Target, a DUF6968 domain-containing protein: MPGSRFLSGSDAMIILTHRLRLQSPQGERAIEIAIHQPEPDDRCWTCAYSIGWPDRTRKSQAYGLDALQALVMALQKIGSEIYTSDHHRSGSLRAEGDERGYGFPVPQGLKDMVIGSDADLV

Starting binder, an 89-residue minibinder: MSKKEEEIVEKYEEIFEALSPEGAEVLIKNLMHDFGLSEDDQDEFVNLIFNGEYEKAFKILFEKATPEKIFLLKEVYPDIANELFKEVN

The site spans a target strand around Y63, loops carrying D42, R43 and L65, a helix bearing M73 and K77, and the stretch from P107 to L110. The binder's helix 2 lies along the strand and nearby loops, while its helix 5 meets M73 and P107 to L110. Every structure and outcome here is a computed prediction, not a measurement.

Each trial alters the parent sequence, meaning the best design so far. Residues belong to the binder unless marked as the target's.

## Trial 1: V26N and Q42M

What happens with V26N in helix 2 and Q42M in helix 3?

Prediction: The pair scores below the parent sequence. V26 rests against target Y63, G64 and L65, while Q42 has no lasting contact. The variant cannot be placed reliably, though polar asparagine may suit that largely nonpolar patch poorly.

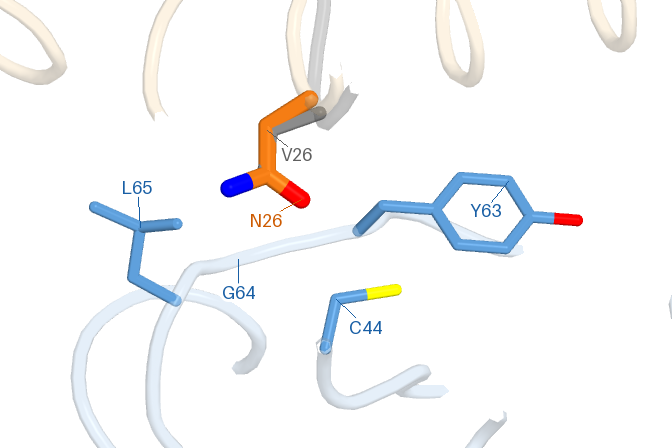
V26N beside target Y63, G64 and L65, with the old side chain gray, the new one orange and target residues blue. Here and below, any dashes link polar atoms that lie close in one sampled model; the text goes by what most predictions agree on, which may be fewer bonds.

## Trial 2: V26Y and I80L

How does V26Y fare alongside I80L in helix 5?

Prediction: The calculation strongly disfavors them. In the parent sequence, I80 leans on target M73. Tyrosine may be too bulky for valine's place beside target Y63, but the variant's pose is uncertain and either change could be responsible.

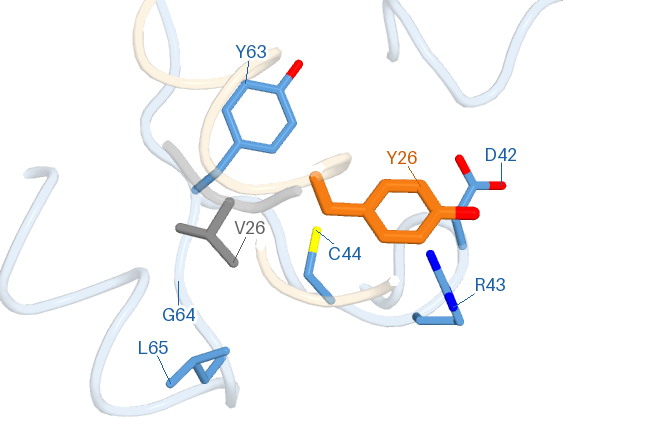
V26Y, laid onto the earlier pose, near target Y63, G64 and L65.

## Trial 3: K69Q and I80M

What do K69Q and I80M, both in helix 5, do?

Prediction: This design scores higher and becomes the parent sequence. Position 69 makes no steady contact either way. M80 keeps isoleucine's contact with target M73 and also reaches target K77, so its longer, flexible side chain plausibly helps, although it is not tested alone.

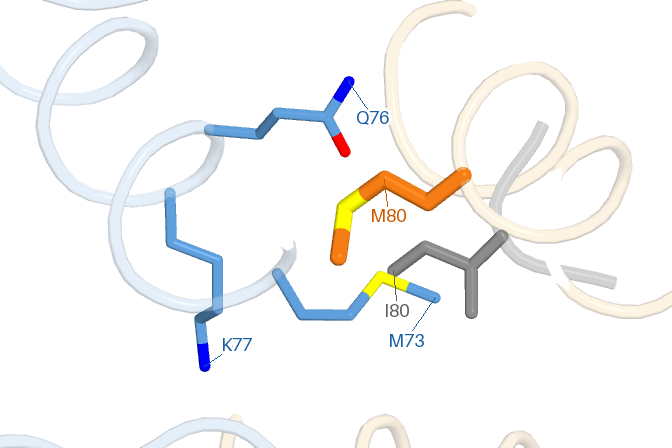
I80M with target M73, Q76 and K77.

## Trial 4: N30F and D79Y

What if helix 2 takes N30F and helix 5 takes D79Y?

Prediction: The result is about level, so the parent sequence stays. N30 touches target Y63 and hydrogen-bonds to its backbone, whereas F30 lies against target K77. Y79 swaps aspartate's contact with target P107 and bond to the G109 backbone for packing against target Q108 and G109. New packing may offset the lost bonds.

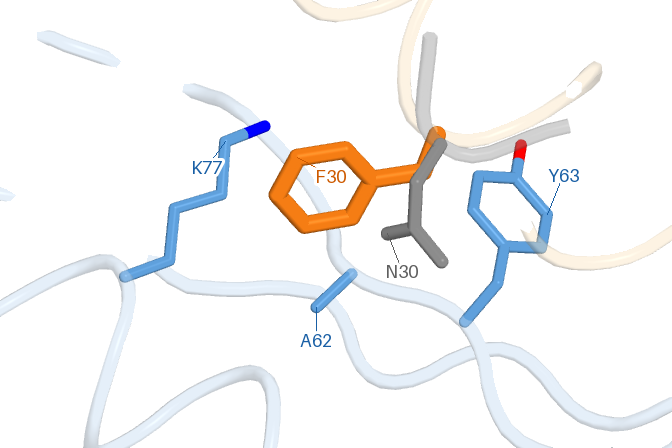
N30F with target A62, Y63 and K77.

## Trial 5: N30V

How does N30V do by itself?

Prediction: It is expected to be a much weaker binder. No dependable pose emerges. Short, branched valine cannot make asparagine's bond to the target Y63 backbone, and presumably lacks the reach to compensate as phenylalanine might.

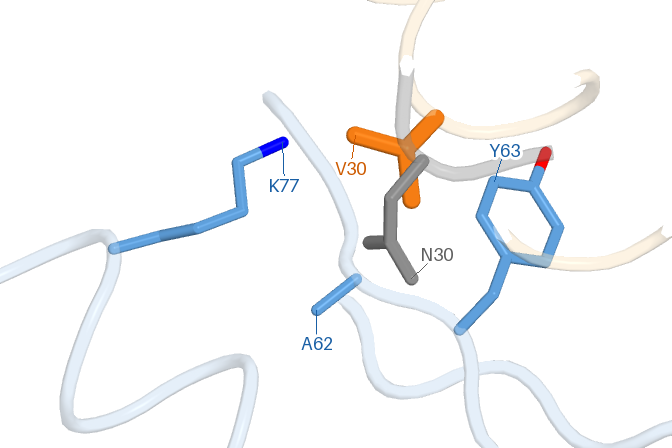
N30V near target A62, Y63 and K77.

## Trial 6: G23W and K29N

What follows from G23W and K29N in helix 2?

Prediction: The variant falls far below the parent sequence. G23 only grazes target L65, while W23 presses against target L65 and Q69. K29 forms salt bridges with target D41 and D42, bonds to the D41 backbone and lies along C44 and Y63. N29 keeps only the Y63 contact. Losing a positive charge beside those acids is a likely cost, though tryptophan may contribute.

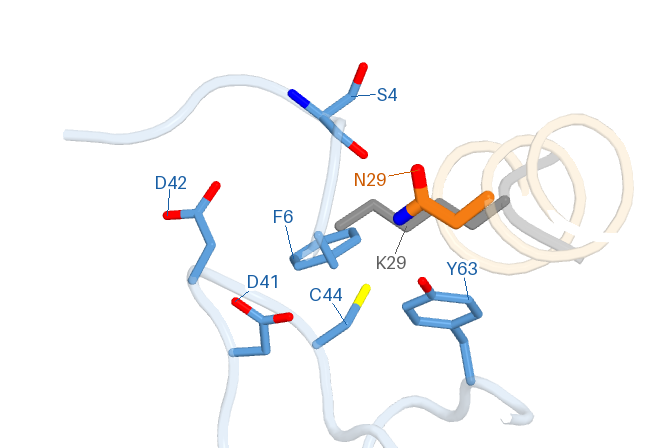
K29N with target D41, D42, C44 and Y63.

## Trial 7: L84N

What does L84N do in helix 5?

Prediction: The calculation favors it, and it joins the parent sequence. Leucine simply touches target M73. Asparagine keeps that contact, hydrogen-bonds to target Q76, and meets target Q69 through packing and a backbone hydrogen bond. E83 also gains a bond to the target Q108 backbone. The neighboring glutamines appear to reward a polar partner.

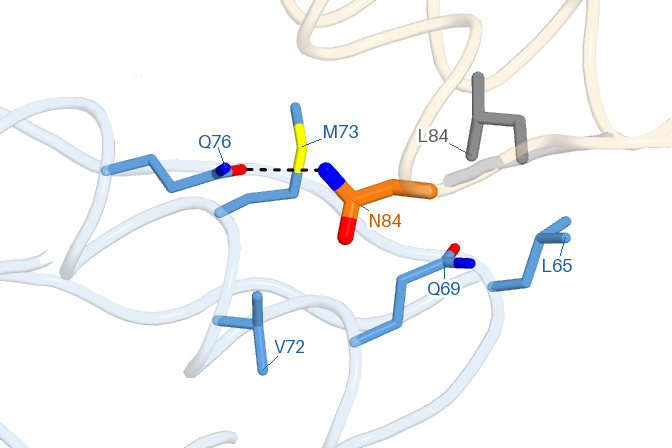
L84N with target Q69, M73 and Q76.

## Trial 8: K29F and F85L

How do K29F and, in helix 5, F85L perform?

Prediction: Weaker binding is expected. F29 preserves lysine's packing against target C44 and Y63 but loses the salt bridge and backbone bond to target D41. L85 gives up phenylalanine's contacts with target Q69 and M73. Either loss could matter.

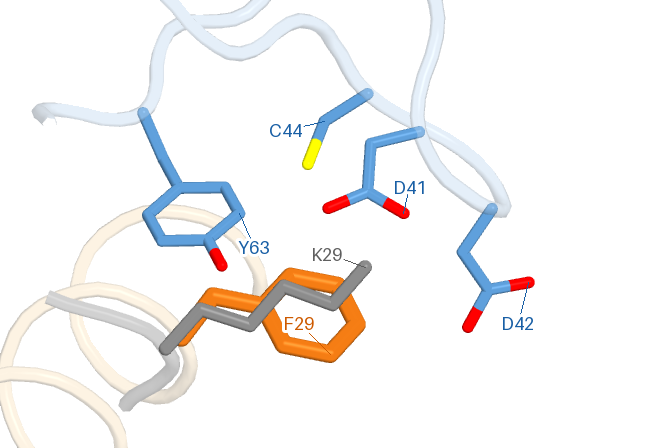
K29F with target D41, D42, C44 and Y63.

## Trial 9: N30Q and L72F

What about N30Q with L72F in helix 5?

Prediction: The pair scores above the parent sequence, and both are carried forward. Like asparagine, Q30 bonds to the target Y63 backbone, and it reaches the target Q61 backbone too. Its hydrogen bond to target K77 gives way to packing. F72 settles against target S80 and E81, where leucine had no stable contact. Extra reach may help at both positions, even though H33 loses its bond to target S60.

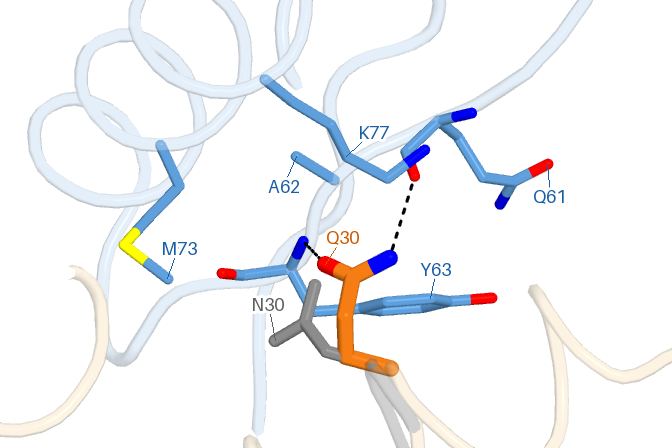
N30Q with target Q61, Y63 and K77.

## Trial 10: K29R and D34E

What comes of K29R and D34E in helix 2?

Prediction: The calculation has no clear preference, and neither is kept. R29 holds on to target D41 and Y63 but loses D42 and C44. E34 retains aspartate's salt bridge to target K77, adding another to target R58 and a hydrogen bond to S60. Both charges are conserved, and gains may balance losses.

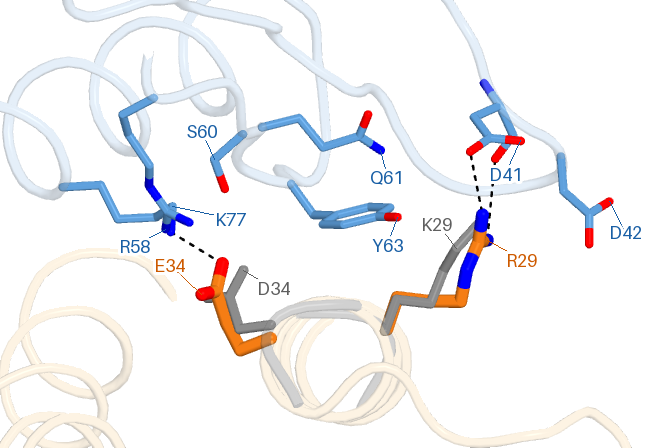
K29R and D34E with target D41, D42, R58, S60 and K77.

## Trial 11: D34N and N84I

Where do D34N and N84I leave the design?

Prediction: It scores far lower. N34 reduces the salt bridge with target K77 to a hydrogen bond. I84 loses asparagine's bonds to target Q69 and Q76 and only skims the surface, and the binder shifts position. Both changes remove polar interactions, so the cost cannot be assigned to one.

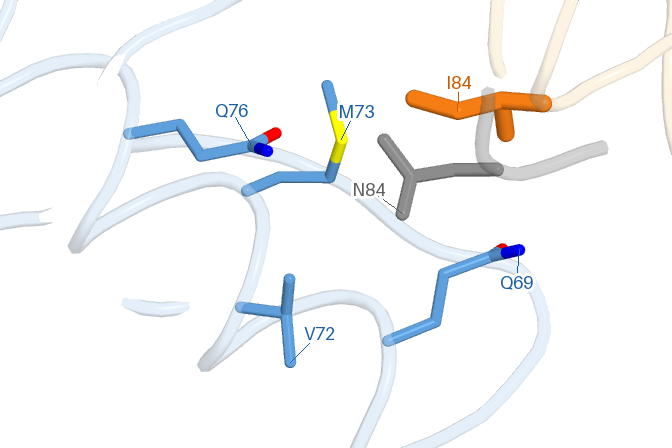
N84I with target Q69, M73 and Q76.

## Trial 12: E22P and M80I

What is the effect of E22P in helix 2 with M80I?

Prediction: The combination is disfavored by the calculation. Position 22 brushes target L65 before and after, and I80 meets target M73, Q76 and P107 just as methionine does. The contacts do not explain the drop.

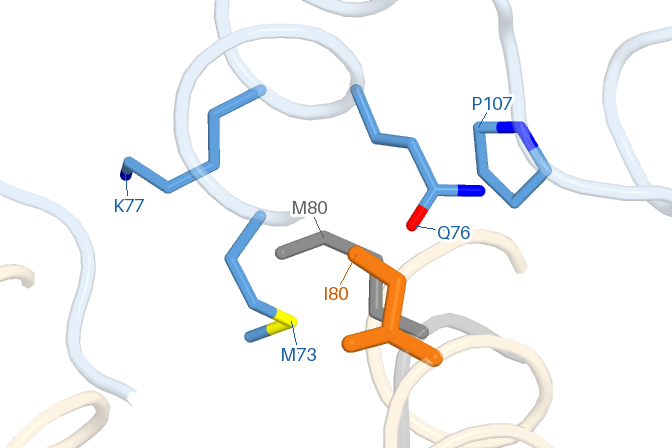
M80I with target M73, Q76 and P107.

## Trial 13: F72H and D79L

How does helix 5 respond to F72H and D79L?

Prediction: The variant is expected to bind more weakly. H72 keeps target E81 and bonds to T84, but loses phenylalanine's contact with S80. L79 trades aspartate's bond to the target G109 backbone for packing against P107 and G109. F71 also loses target L110, so this end of the interface may fit less snugly.

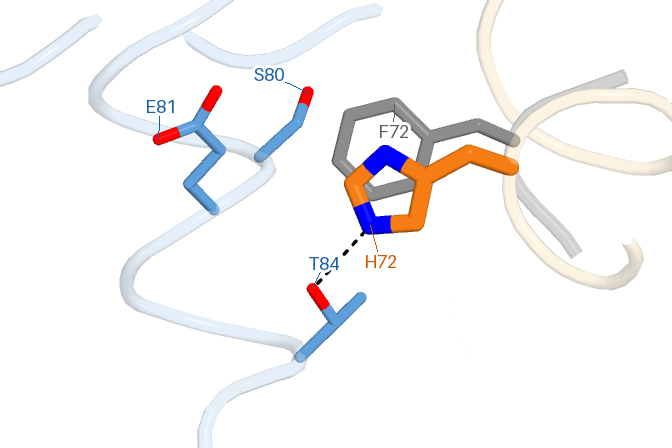
F72H with target S80, E81 and T84.

## Trial 14: F85L and K86L

What happens when F85L is paired with K86L in the following loop?

Prediction: A stronger binder is expected, and it becomes the parent sequence. L85 keeps phenylalanine's contacts with target L65 and M73 but not Q69, while position 86 stays clear of the target. E25 and V26 now reach target C44, perhaps through a subtle reseating. F85L also appears in the disfavored trial 8, so context seems to matter.

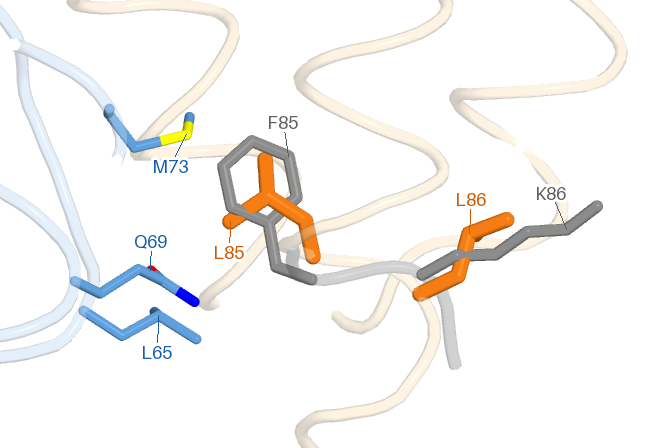
F85L and K86L near target L65, Q69 and M73.

## Trial 15: E22A and E75R

What do E22A and, in helix 5, E75R bring?

Prediction: The design scores about the same, and the parent sequence stands. Position 22 still just brushes target L65. E75 skims target G109 and L110, whereas R75 bonds to the G109 backbone and forms a salt bridge with target D112. Such pairings may add little where water competes for them.

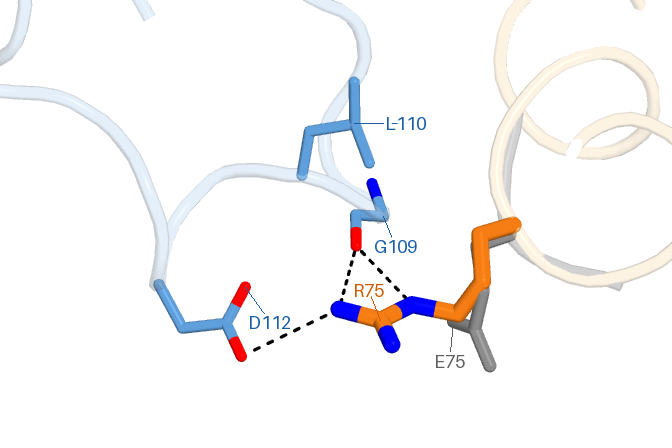
E75R with target G109, L110 and D112.

## Trial 16: D34S and M80G

How do D34S and M80G compare with the parent sequence?

Prediction: They score far below it. Serine cannot sustain the salt bridge to target K77. Glycine gives up methionine's packing against target M73, Q76 and P107, leaving only a faint touch on M73, and may loosen the helix. Either could be costly.

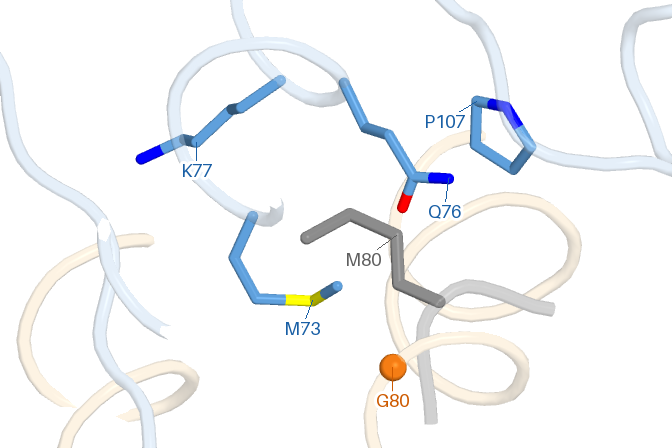
M80G with target M73, Q76 and P107.

## Trial 17: G23N and F72K

What results from G23N and F72K?

Prediction: Much weaker binding is expected. N23 makes fuller contact with target L65 than glycine does, but E25 and V26 lose target C44. K72 abandons the ring's packing against target S80 and E81 and sits near target R58, where like charges probably repel.

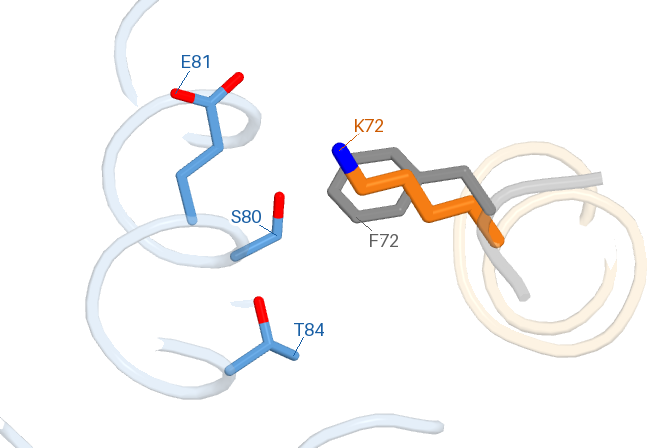
F72K near target S80, E81 and T84.

## Trial 18: F72I

What does F72I do alone?

Prediction: The calculation disfavors it. Isoleucine finds no lasting contact where phenylalanine covers target S80 and E81. Like the original leucine, it is hydrophobic but apparently lacks the ring's reach.

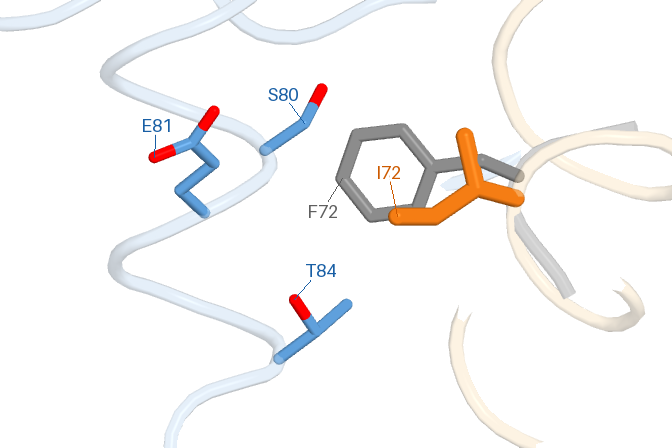
F72I near target S80, E81 and T84.

## What the target wants

The best design comes from trial 14 and carries N30Q, K69Q, L72F, I80M, L84N, F85L and K86L. It scores far above the start, with a confidently modeled interface.

Final sequence: MSKKEEEIVEKYEEIFEALSPEGAEVLIKQLMHDFGLSEDDQDEFVNLIFNGEYEKAFKILFEKATPEQIFFLKEVYPDMANENLLEVN

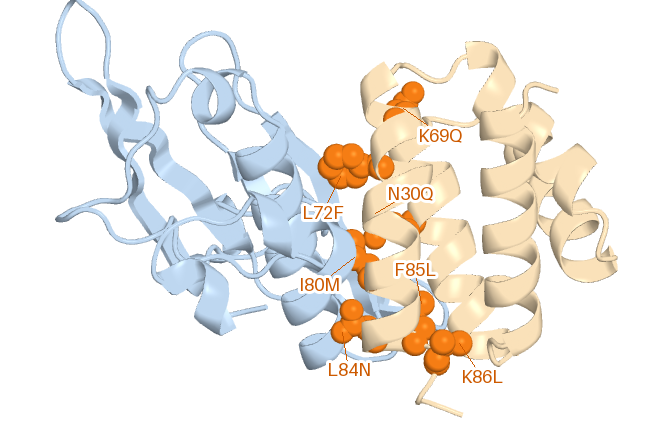
The final complex, with the target pale blue, the binder pale orange and side chains that differ from the start as orange spheres.

On helix 2, the predictions favor a positive residue at 29 facing target D41 and D42, and an acid at 34 facing target K77. Between them, glutamine at 30 bonds to the target strand's exposed backbone. Compact, nonpolar V26 fits beside target Y63 and L65, with E25 pairing with target R43 and H33 lying along the strand.

On helix 5, they favor phenylalanine at 72 against target S80 and E81, methionine at 80 across target M73, Q76 and P107, and asparagine at 84 between target Q69 and Q76. F71 and V76 cover target L110, and L85 meets target L65 and M73.

The clearest things to avoid, each tested alone, are valine at 30 and isoleucine at 72, along with the original leucine at 84. Paired changes also argue, less firmly, against neutralizing 29 or 34, enlarging 23, replacing V26 with a polar or bulky residue, and putting lysine at 72, glycine at 80 or isoleucine at 84.